# Nanobody design against CutA1

This site on CutA1, a divalent ion tolerance protein from Pseudomonadota, mixes charged side chains with aromatic and aliphatic ones across helices, strands and a loop. A binder has to cover the nonpolar surface while compensating any polar groups it takes out of water. All structures and binding outcomes here are computed predictions, with no affinity measurements behind them.

Target sequence: MKNQSPIIENSDAILVLTNLPDQHSAANIARELISRKLAACVNLLAPCQSVYQWQGKMETATEIPLLIKTTSLRYPQLEQVIRELHPYELPEIIHVPVTGGLPAYLTWLHEETRD

Starting nanobody: EVQLVESGGGLVQPGRSLTLSCAASGFTISTRKMGWYRQAPGKQRELVAAIKDDTPAYADSVKGRFTISRDNAKNSIYLQMNSLRPEDTALYYCARFPYLPGSNDGVWGQGTQVTVSS

Predicted complex (target, then binder):
């Protein structure tokens, strides 16, 4: 039997980060992304304090971070869905590449994000 | 003063339609993301529909049945609700989305009650 290199070595897996103002909006976006196969998994993390400047003033806010496991291929549609459903007009949506991981998990991630 | 005033709620039978209206004053809606949220008793407020630059978005539970629209001349948004179900029963709020978490420029209306019952 021929075993080719696993796609994990050249996986296009990414982690996407966004923050939501509350648990319900976070859960809603998470369900939407999973149901459309735009993400394989979404972690709703513990609340955080976000600190930044807005219009010259130091602002703070309590937010729920989402850690989203998906692929580069799905990212454009994922971004659009988040932009449409997100309660902020300028939501934080950033991503980083996954440079390695458990091969079976990365395979599963790819399979769950195929249309 | 920035205000959102909803109207059009009421009691309807399952399968019927309602149109909600939201009139905005104190700002121009064409430059902002606007939307509708709903809250059923004992539940948290949830997004129903949003619109920015004439591009609508919908919660999965209402897709295909509800339509959000905007009329910039009347400075208003609307929610056409078709094929209403008992689970759509809620207080419906018009909202201007805040720009950023701490921008403090989000606005809620007072809400209009929609009750779907036989």
């Amino acid at each position: 039997m021929k075993n080719q290199s696993p796609i994990i070595e050249n996986s296009d897996a990414i982690l996407v980060l966004t923050n939501l103002p509350d648990q319900h909006s976070a859960a809603n976006i998470a369900r939407e992304l999973i149901s459309r196969k735009l993400a394989a998994c979404v972690n709703l993390l513990a609340p955080c304090q976000s600190v930044y400047q807005w219009q010259g003033k130091m602002e703070t806010a309590t937010e729920i971070p989402l850690l989203i496991k998906t692929t580069s291929l799905r990212y454009p549609q994922l971004e659009q869905v988040i932009r449409e459903l997100h309660p902020y007009e300028l939501p934080e949506i950033i991503h980083v590449p996954v440079t390695g991981g458990l091969p079976a998990y990365l395979t599963w991630l790819h399979e769950e994000t195929r249309d | 003063e920035v205000q959102l005033v909803e109207s059009g709620g009421g009691l309807v039978q399952p399968g019927r339609s309602l149109t909600l209206s939201c009139a905005a004053s104190g700002f121009t809606i064409s430059t902002r993301k606007m939307g509708w949220y709903r809250q059923a008793p004992g539940k948290q407020r949830e997004l129903v529909a949003a619109i920015k630059d004439d591009t609508p978005a919908y919660a999965d539970s209402v897709k295909g049945r509800f339509t959000i629209s905007r009329d910039n001349a009347k400075n208003s948004i609307y929610l056409q609700m078709n094929s209403l179900r008992p689970e759509d029963t809620a207080l419906y709020y018009c909202a201007r989305f805040p720009y950023l978490p701490g921008s403090n420029d989000g606005v809620w209306g007072q809400g209009t009650q929609v009750t779907v019952s036989s």

Residues are numbered sequentially along each chain, not by an antibody scheme. The nanobody's binding loops are CDR1, CDR2 and CDR3.

Round 1. Pro56Thr replaces a CDR2 proline that only grazes target Glu84. Predicted binding is essentially unchanged, and the starting design stays. Threonine makes the same marginal contact, so there is probably little to gain or lose.

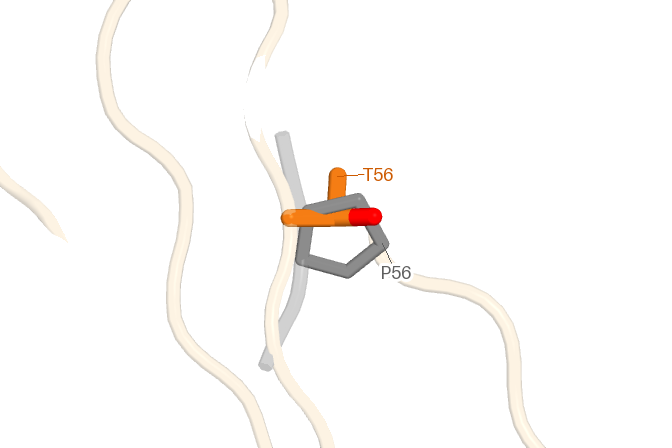
Pro56Thr, with the old side chain gray and the new one orange; target residues, otherwise blue, are too distant to be drawn. These views use one predicted model apiece and draw its polar contacts as dashes; the discussion ignores those that don't recur across predictions.

Round 2. Tyr99Ile changes a CDR3 residue that rests against target Trp54, Glu89 and Leu90 and forms backbone-to-backbone hydrogen bonds with Glu89 and Leu90. The modelled interface is about as good as before, and the mutation is not kept. Isoleucine loses the Leu90 packing but retains the rest, while binder Arg32 gains packing against Glu89. An aromatic ring appears dispensable here.

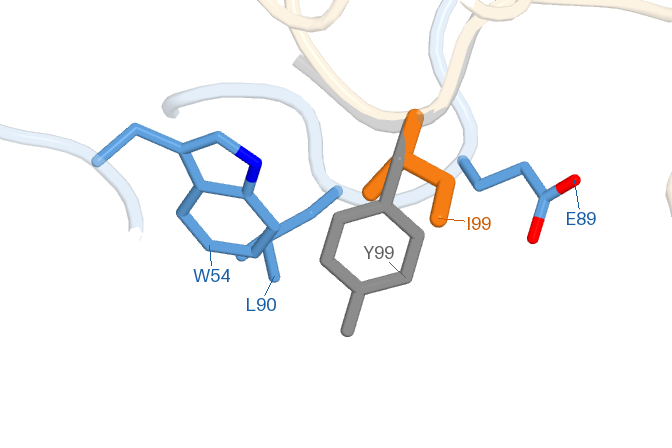
Tyr99Ile with target Trp54, Glu89 and Leu90.

Round 3. Asn104Lys alters a CDR3 residue in faint contact with target Glu59. Predicted binding holds level, so asparagine stays. The lysine forms a salt bridge with Glu59, whose benefit may be offset by the cost of desolvating the charges and ordering a flexible side chain.

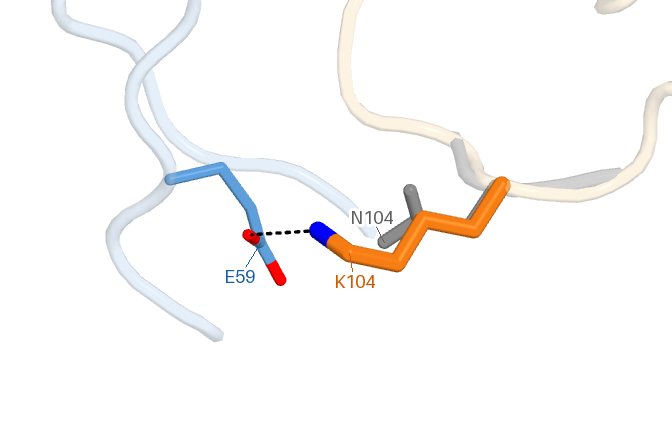
Asn104Lys with target Glu59.

Round 4. Arg32Tyr replaces the CDR1 arginine that forms a salt bridge with target Glu89. The mutation is predicted to weaken binding and is dropped. The variant cannot be placed reliably on the target, but the lost charge pairing is a likely cause.

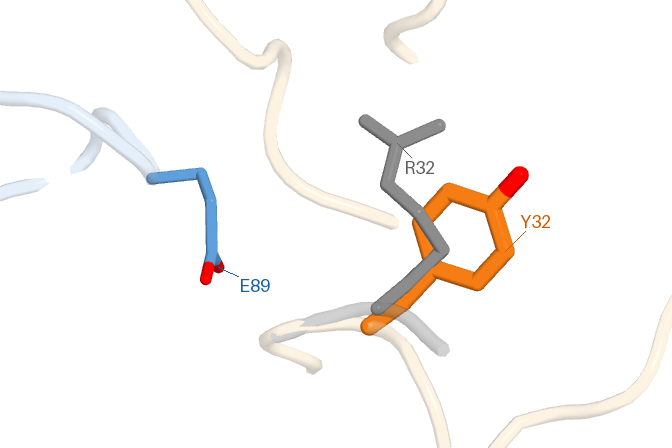
Arg32Tyr with target Glu89.

Round 5. Lys33Trp changes a CDR1 lysine that hydrogen-bonds to the backbone of target Arg83, Glu84 and His86 and lies against Glu89. The modelled interface deteriorates, and lysine is retained. No dependable pose emerges. Lysine's ammonium group probably caps the carbonyls at the end of a target helix, which a bulky indole could not do in the same way.

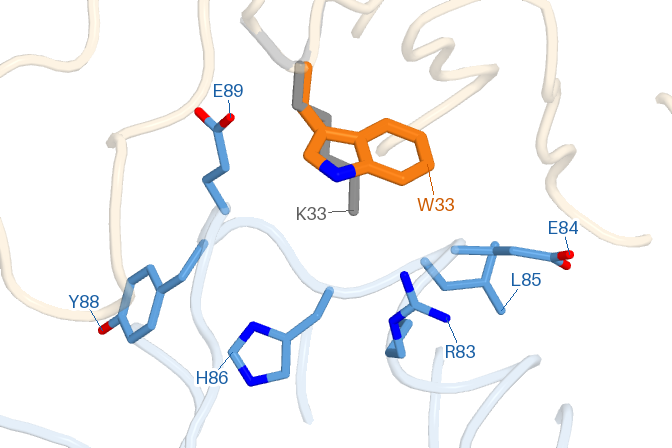
Lys33Trp laid onto the earlier design's pose, with target Arg83, Glu84, His86 and Glu89 among the residues drawn.

Round 6. Thr55Asn swaps a CDR2 residue that brushes target Glu84. Predicted binding is much the same, and the starting design remains the best so far. Asparagine finds no stable partner, suggesting a peripheral position.

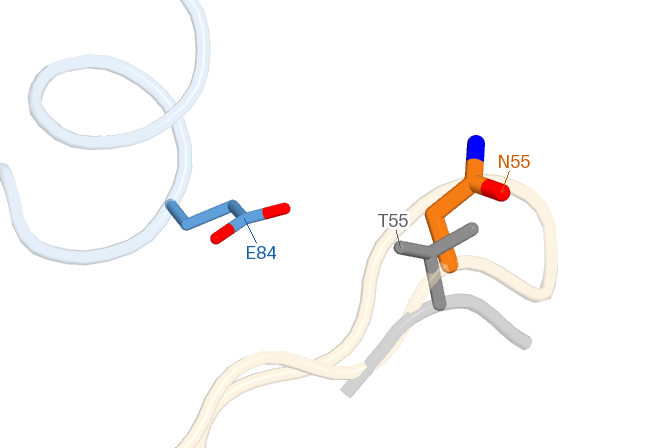
Thr55Asn with target Glu84.

Round 7. Pro101Val replaces a CDR3 proline nestled against target Tyr52, Glu63 and Tyr88. Predicted binding is stronger, and the mutation is carried forward. Valine keeps that packing and makes a backbone hydrogen bond to Tyr52, while binder Gly102 loses its own. Removing the proline ring frees a backbone NH and relaxes the loop's geometry, which may let it fit better.

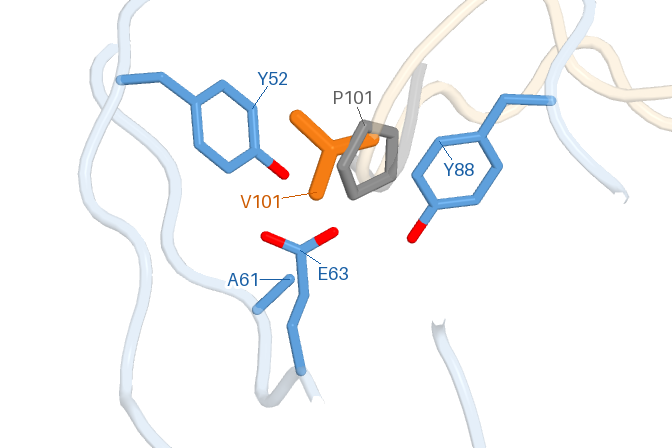
Pro101Val with target Tyr52, Ala61, Glu63 and Tyr88.

Round 8. Gly102Asn adds a side chain where CDR3 skims target Tyr52, Glu59, Ala61 and Tyr88. The modelled interface is comparable to that of the best design so far, so glycine stays. Asparagine only lightly touches target Pro21, Tyr52, Ala61 and Tyr88, apparently too loosely to matter.

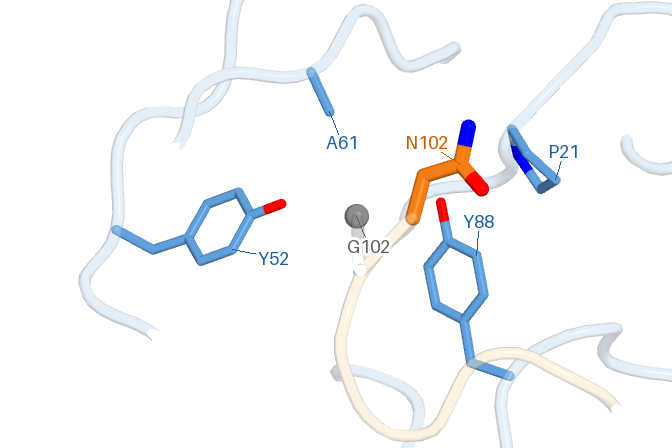
Gly102Asn with target Pro21, Tyr52, Ala61 and Tyr88.

Round 9. Tyr99Asn puts a small polar amide in place of the ring lying against target Trp54, Glu89 and Leu90. Predicted binding is far weaker, and the mutation is discarded. The variant's placement is uncertain. Since isoleucine is tolerated, the likely problem is lost hydrophobic bulk, which may also steady the backbone pairing.

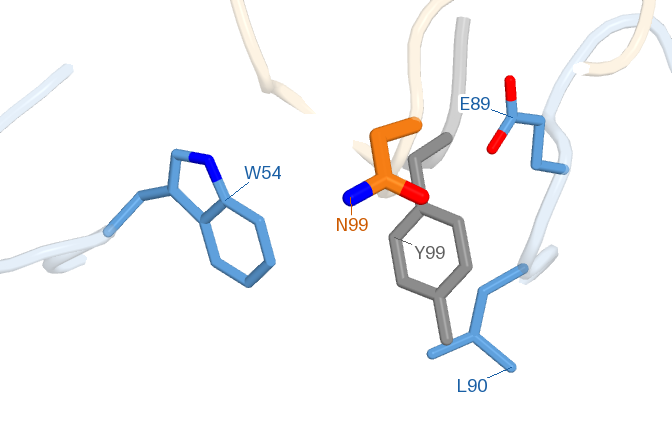
Tyr99Asn with target Trp54, Glu89 and Leu90.

Round 10. Ser103Tyr enlarges a CDR3 residue that sits against target Trp54. The modelled interface deteriorates, and serine stays. With no trustworthy pose, one can only suggest that the ring is too large for the space beside Trp54.

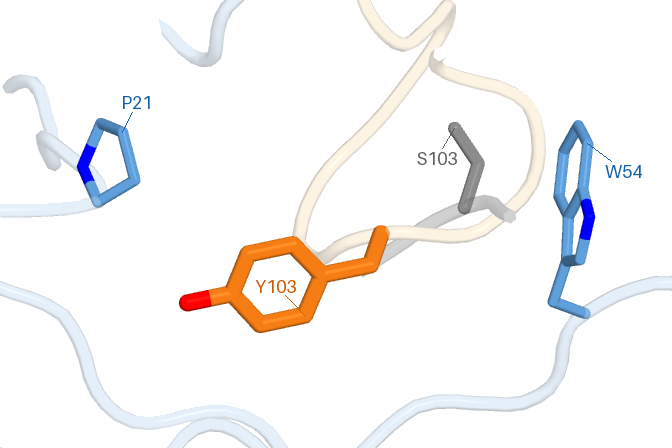
Ser103Tyr with target Pro21 and Trp54.

Round 11. Thr55Val exchanges a hydroxyl for a methyl on a residue now just within reach of target Gln80 and Glu84. Predicted binding hardly moves, and threonine is kept. Valine has no persistent target contact, although binder Ser103 gains a backbone hydrogen bond to target Trp54. Together with the asparagine result, this suggests that position 55 contributes little.

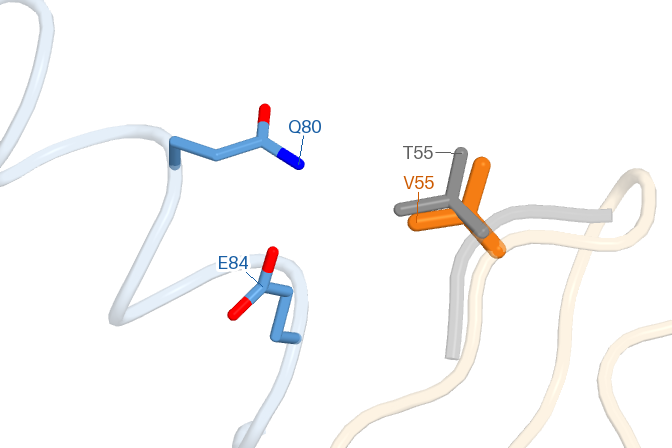
Thr55Val with target Gln80 and Glu84.

Round 12. Lys33Ile substitutes a branched hydrocarbon for the lysine bonded to the backbone of target Arg83, Glu84 and His86. It is predicted to weaken binding greatly and is rejected. The model settles on no reliable arrangement. Both isoleucine and tryptophan lack the ammonium group, supporting the inference that nonpolar bulk cannot replace its hydrogen bonds.

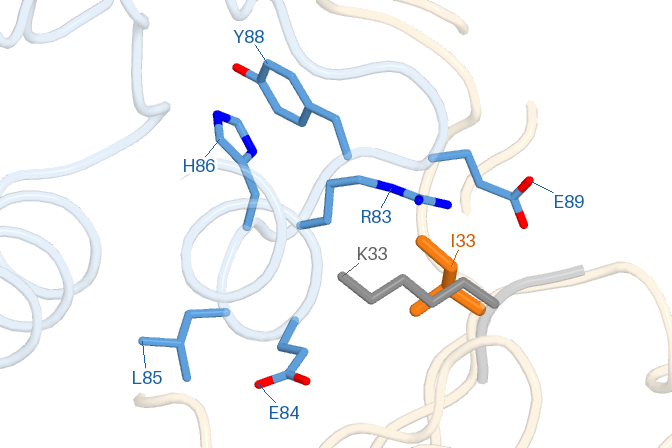
Lys33Ile with target Arg83, Glu84, Leu85, His86, Tyr88 and Glu89.

Round 13. Tyr99Ala trims to a methyl the side chain that meets target Trp54, Glu89 and Leu90. The modelled interface deteriorates sharply, and tyrosine remains. The new contacts cannot be read with confidence. Alanine is nonpolar and has the same backbone groups, so this position seems to need size as well as hydrophobicity.

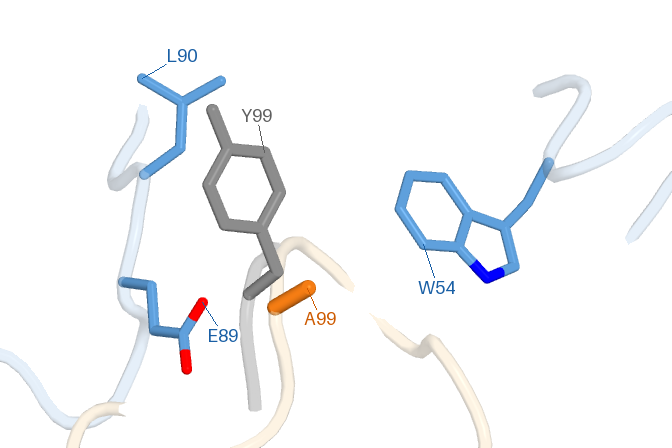
Tyr99Ala with target Trp54, Glu89 and Leu90.

Round 14. Ala57Glu changes a CDR2 alanine that rests on target Glu84. Predicted binding is weaker, and alanine stays. The resulting pose is uncertain; repulsion between carboxylates and crowding by the longer side chain are both plausible causes.

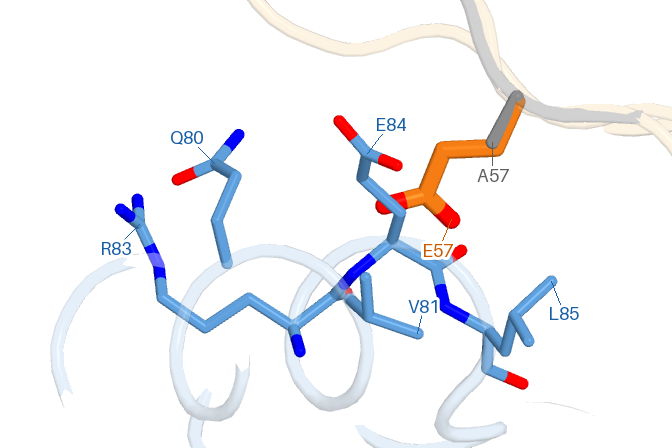
Ala57Glu laid onto the earlier design's pose, with target Gln80, Val81, Arg83, Glu84 and Leu85.

Round 15. Ala59Tyr places a ring at a CDR2 position with no consistent target contact. Predicted binding is much stronger, making Ala59Tyr + Pro101Val the best design so far. Tyrosine lies against target Asn28, Glu32 and Leu85. Binder Tyr58 and Asp60 gain backbone hydrogen bonds to target Arg36 and Glu32 respectively, and binder Phe97 regains packing against target His86. The ring probably fills vacant space against the helices and helps seat its neighbours.

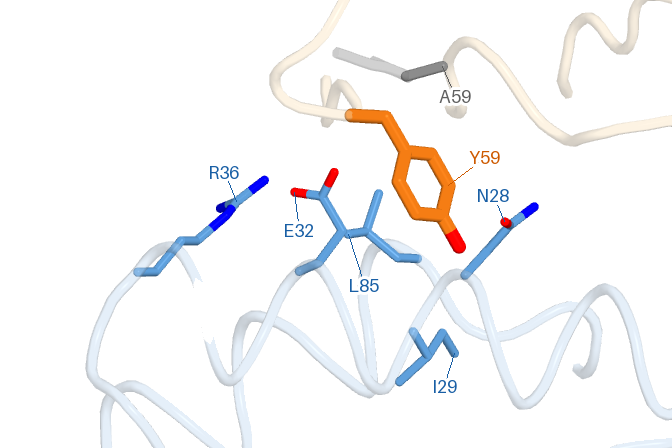
Ala59Tyr with target Asn28, Ile29, Glu32, Arg36 and Leu85.

Round 16. Phe97Met replaces a CDR3 ring in contact with target His86 and Pro87. The modelled interface improves, and the mutation is kept. Methionine retains only the Pro87 packing, but binder Glu46 gains a hydrogen bond to target His24, and binder Tyr59 gains one to the backbone of target Leu85. The local contacts do not explain the gain; a flexible side chain may let the wider surface settle.

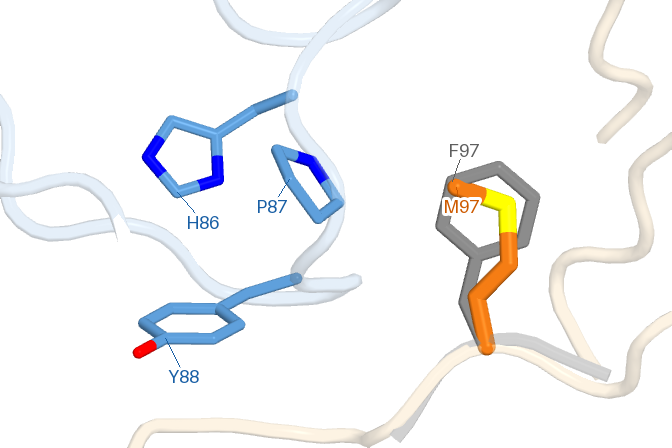
Phe97Met with target His86, Pro87 and Tyr88.

The best design overall is Ala59Tyr + Phe97Met + Pro101Val. Its interface is confidently modelled, and its predicted binding is far stronger than that of the starting nanobody.

Final sequence: EVQLVESGGGLVQPGRSLTLSCAASGFTISTRKMGWYRQAPGKQRELVAAIKDDTPAYYDSVKGRFTISRDNAKNSIYLQMNSLRPEDTALYYCARMPYLVGSNDGVWGQGTQVTVSS

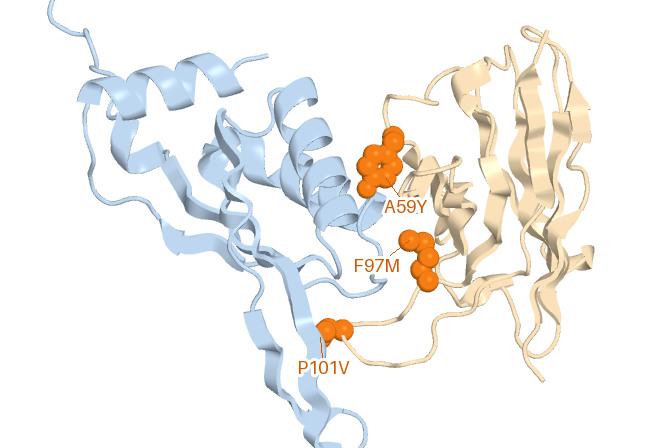
The final complex, with the target pale blue, the binder pale orange and the side chains of Ala59Tyr + Phe97Met + Pro101Val as orange spheres.

The predictions favor a binder that grips the target loop around Glu89 with both polar and nonpolar groups. On the binder, that means Lys33 for the nearby backbone carbonyls, Arg32 for the Glu89 carboxylate, and a sizeable hydrophobic residue at 99, tyrosine or isoleucine, beside target Trp54. Binder Lys52 also pairs with Glu89, and Leu100 covers Trp54 and Leu90, though neither is tested by mutation.

Around this core, the models prefer tyrosine at binder position 59 to reach the helices, valine over proline at 101 and, with Tyr59 present, methionine over phenylalanine at 97. They disfavor removing the positive charges at 32 or 33, small residues at 99, glutamate at 57 and tyrosine at 103. The substitutions tried at peripheral positions 55, 56, 102 and 104 offer no clear predicted gain, even when one adds a salt bridge.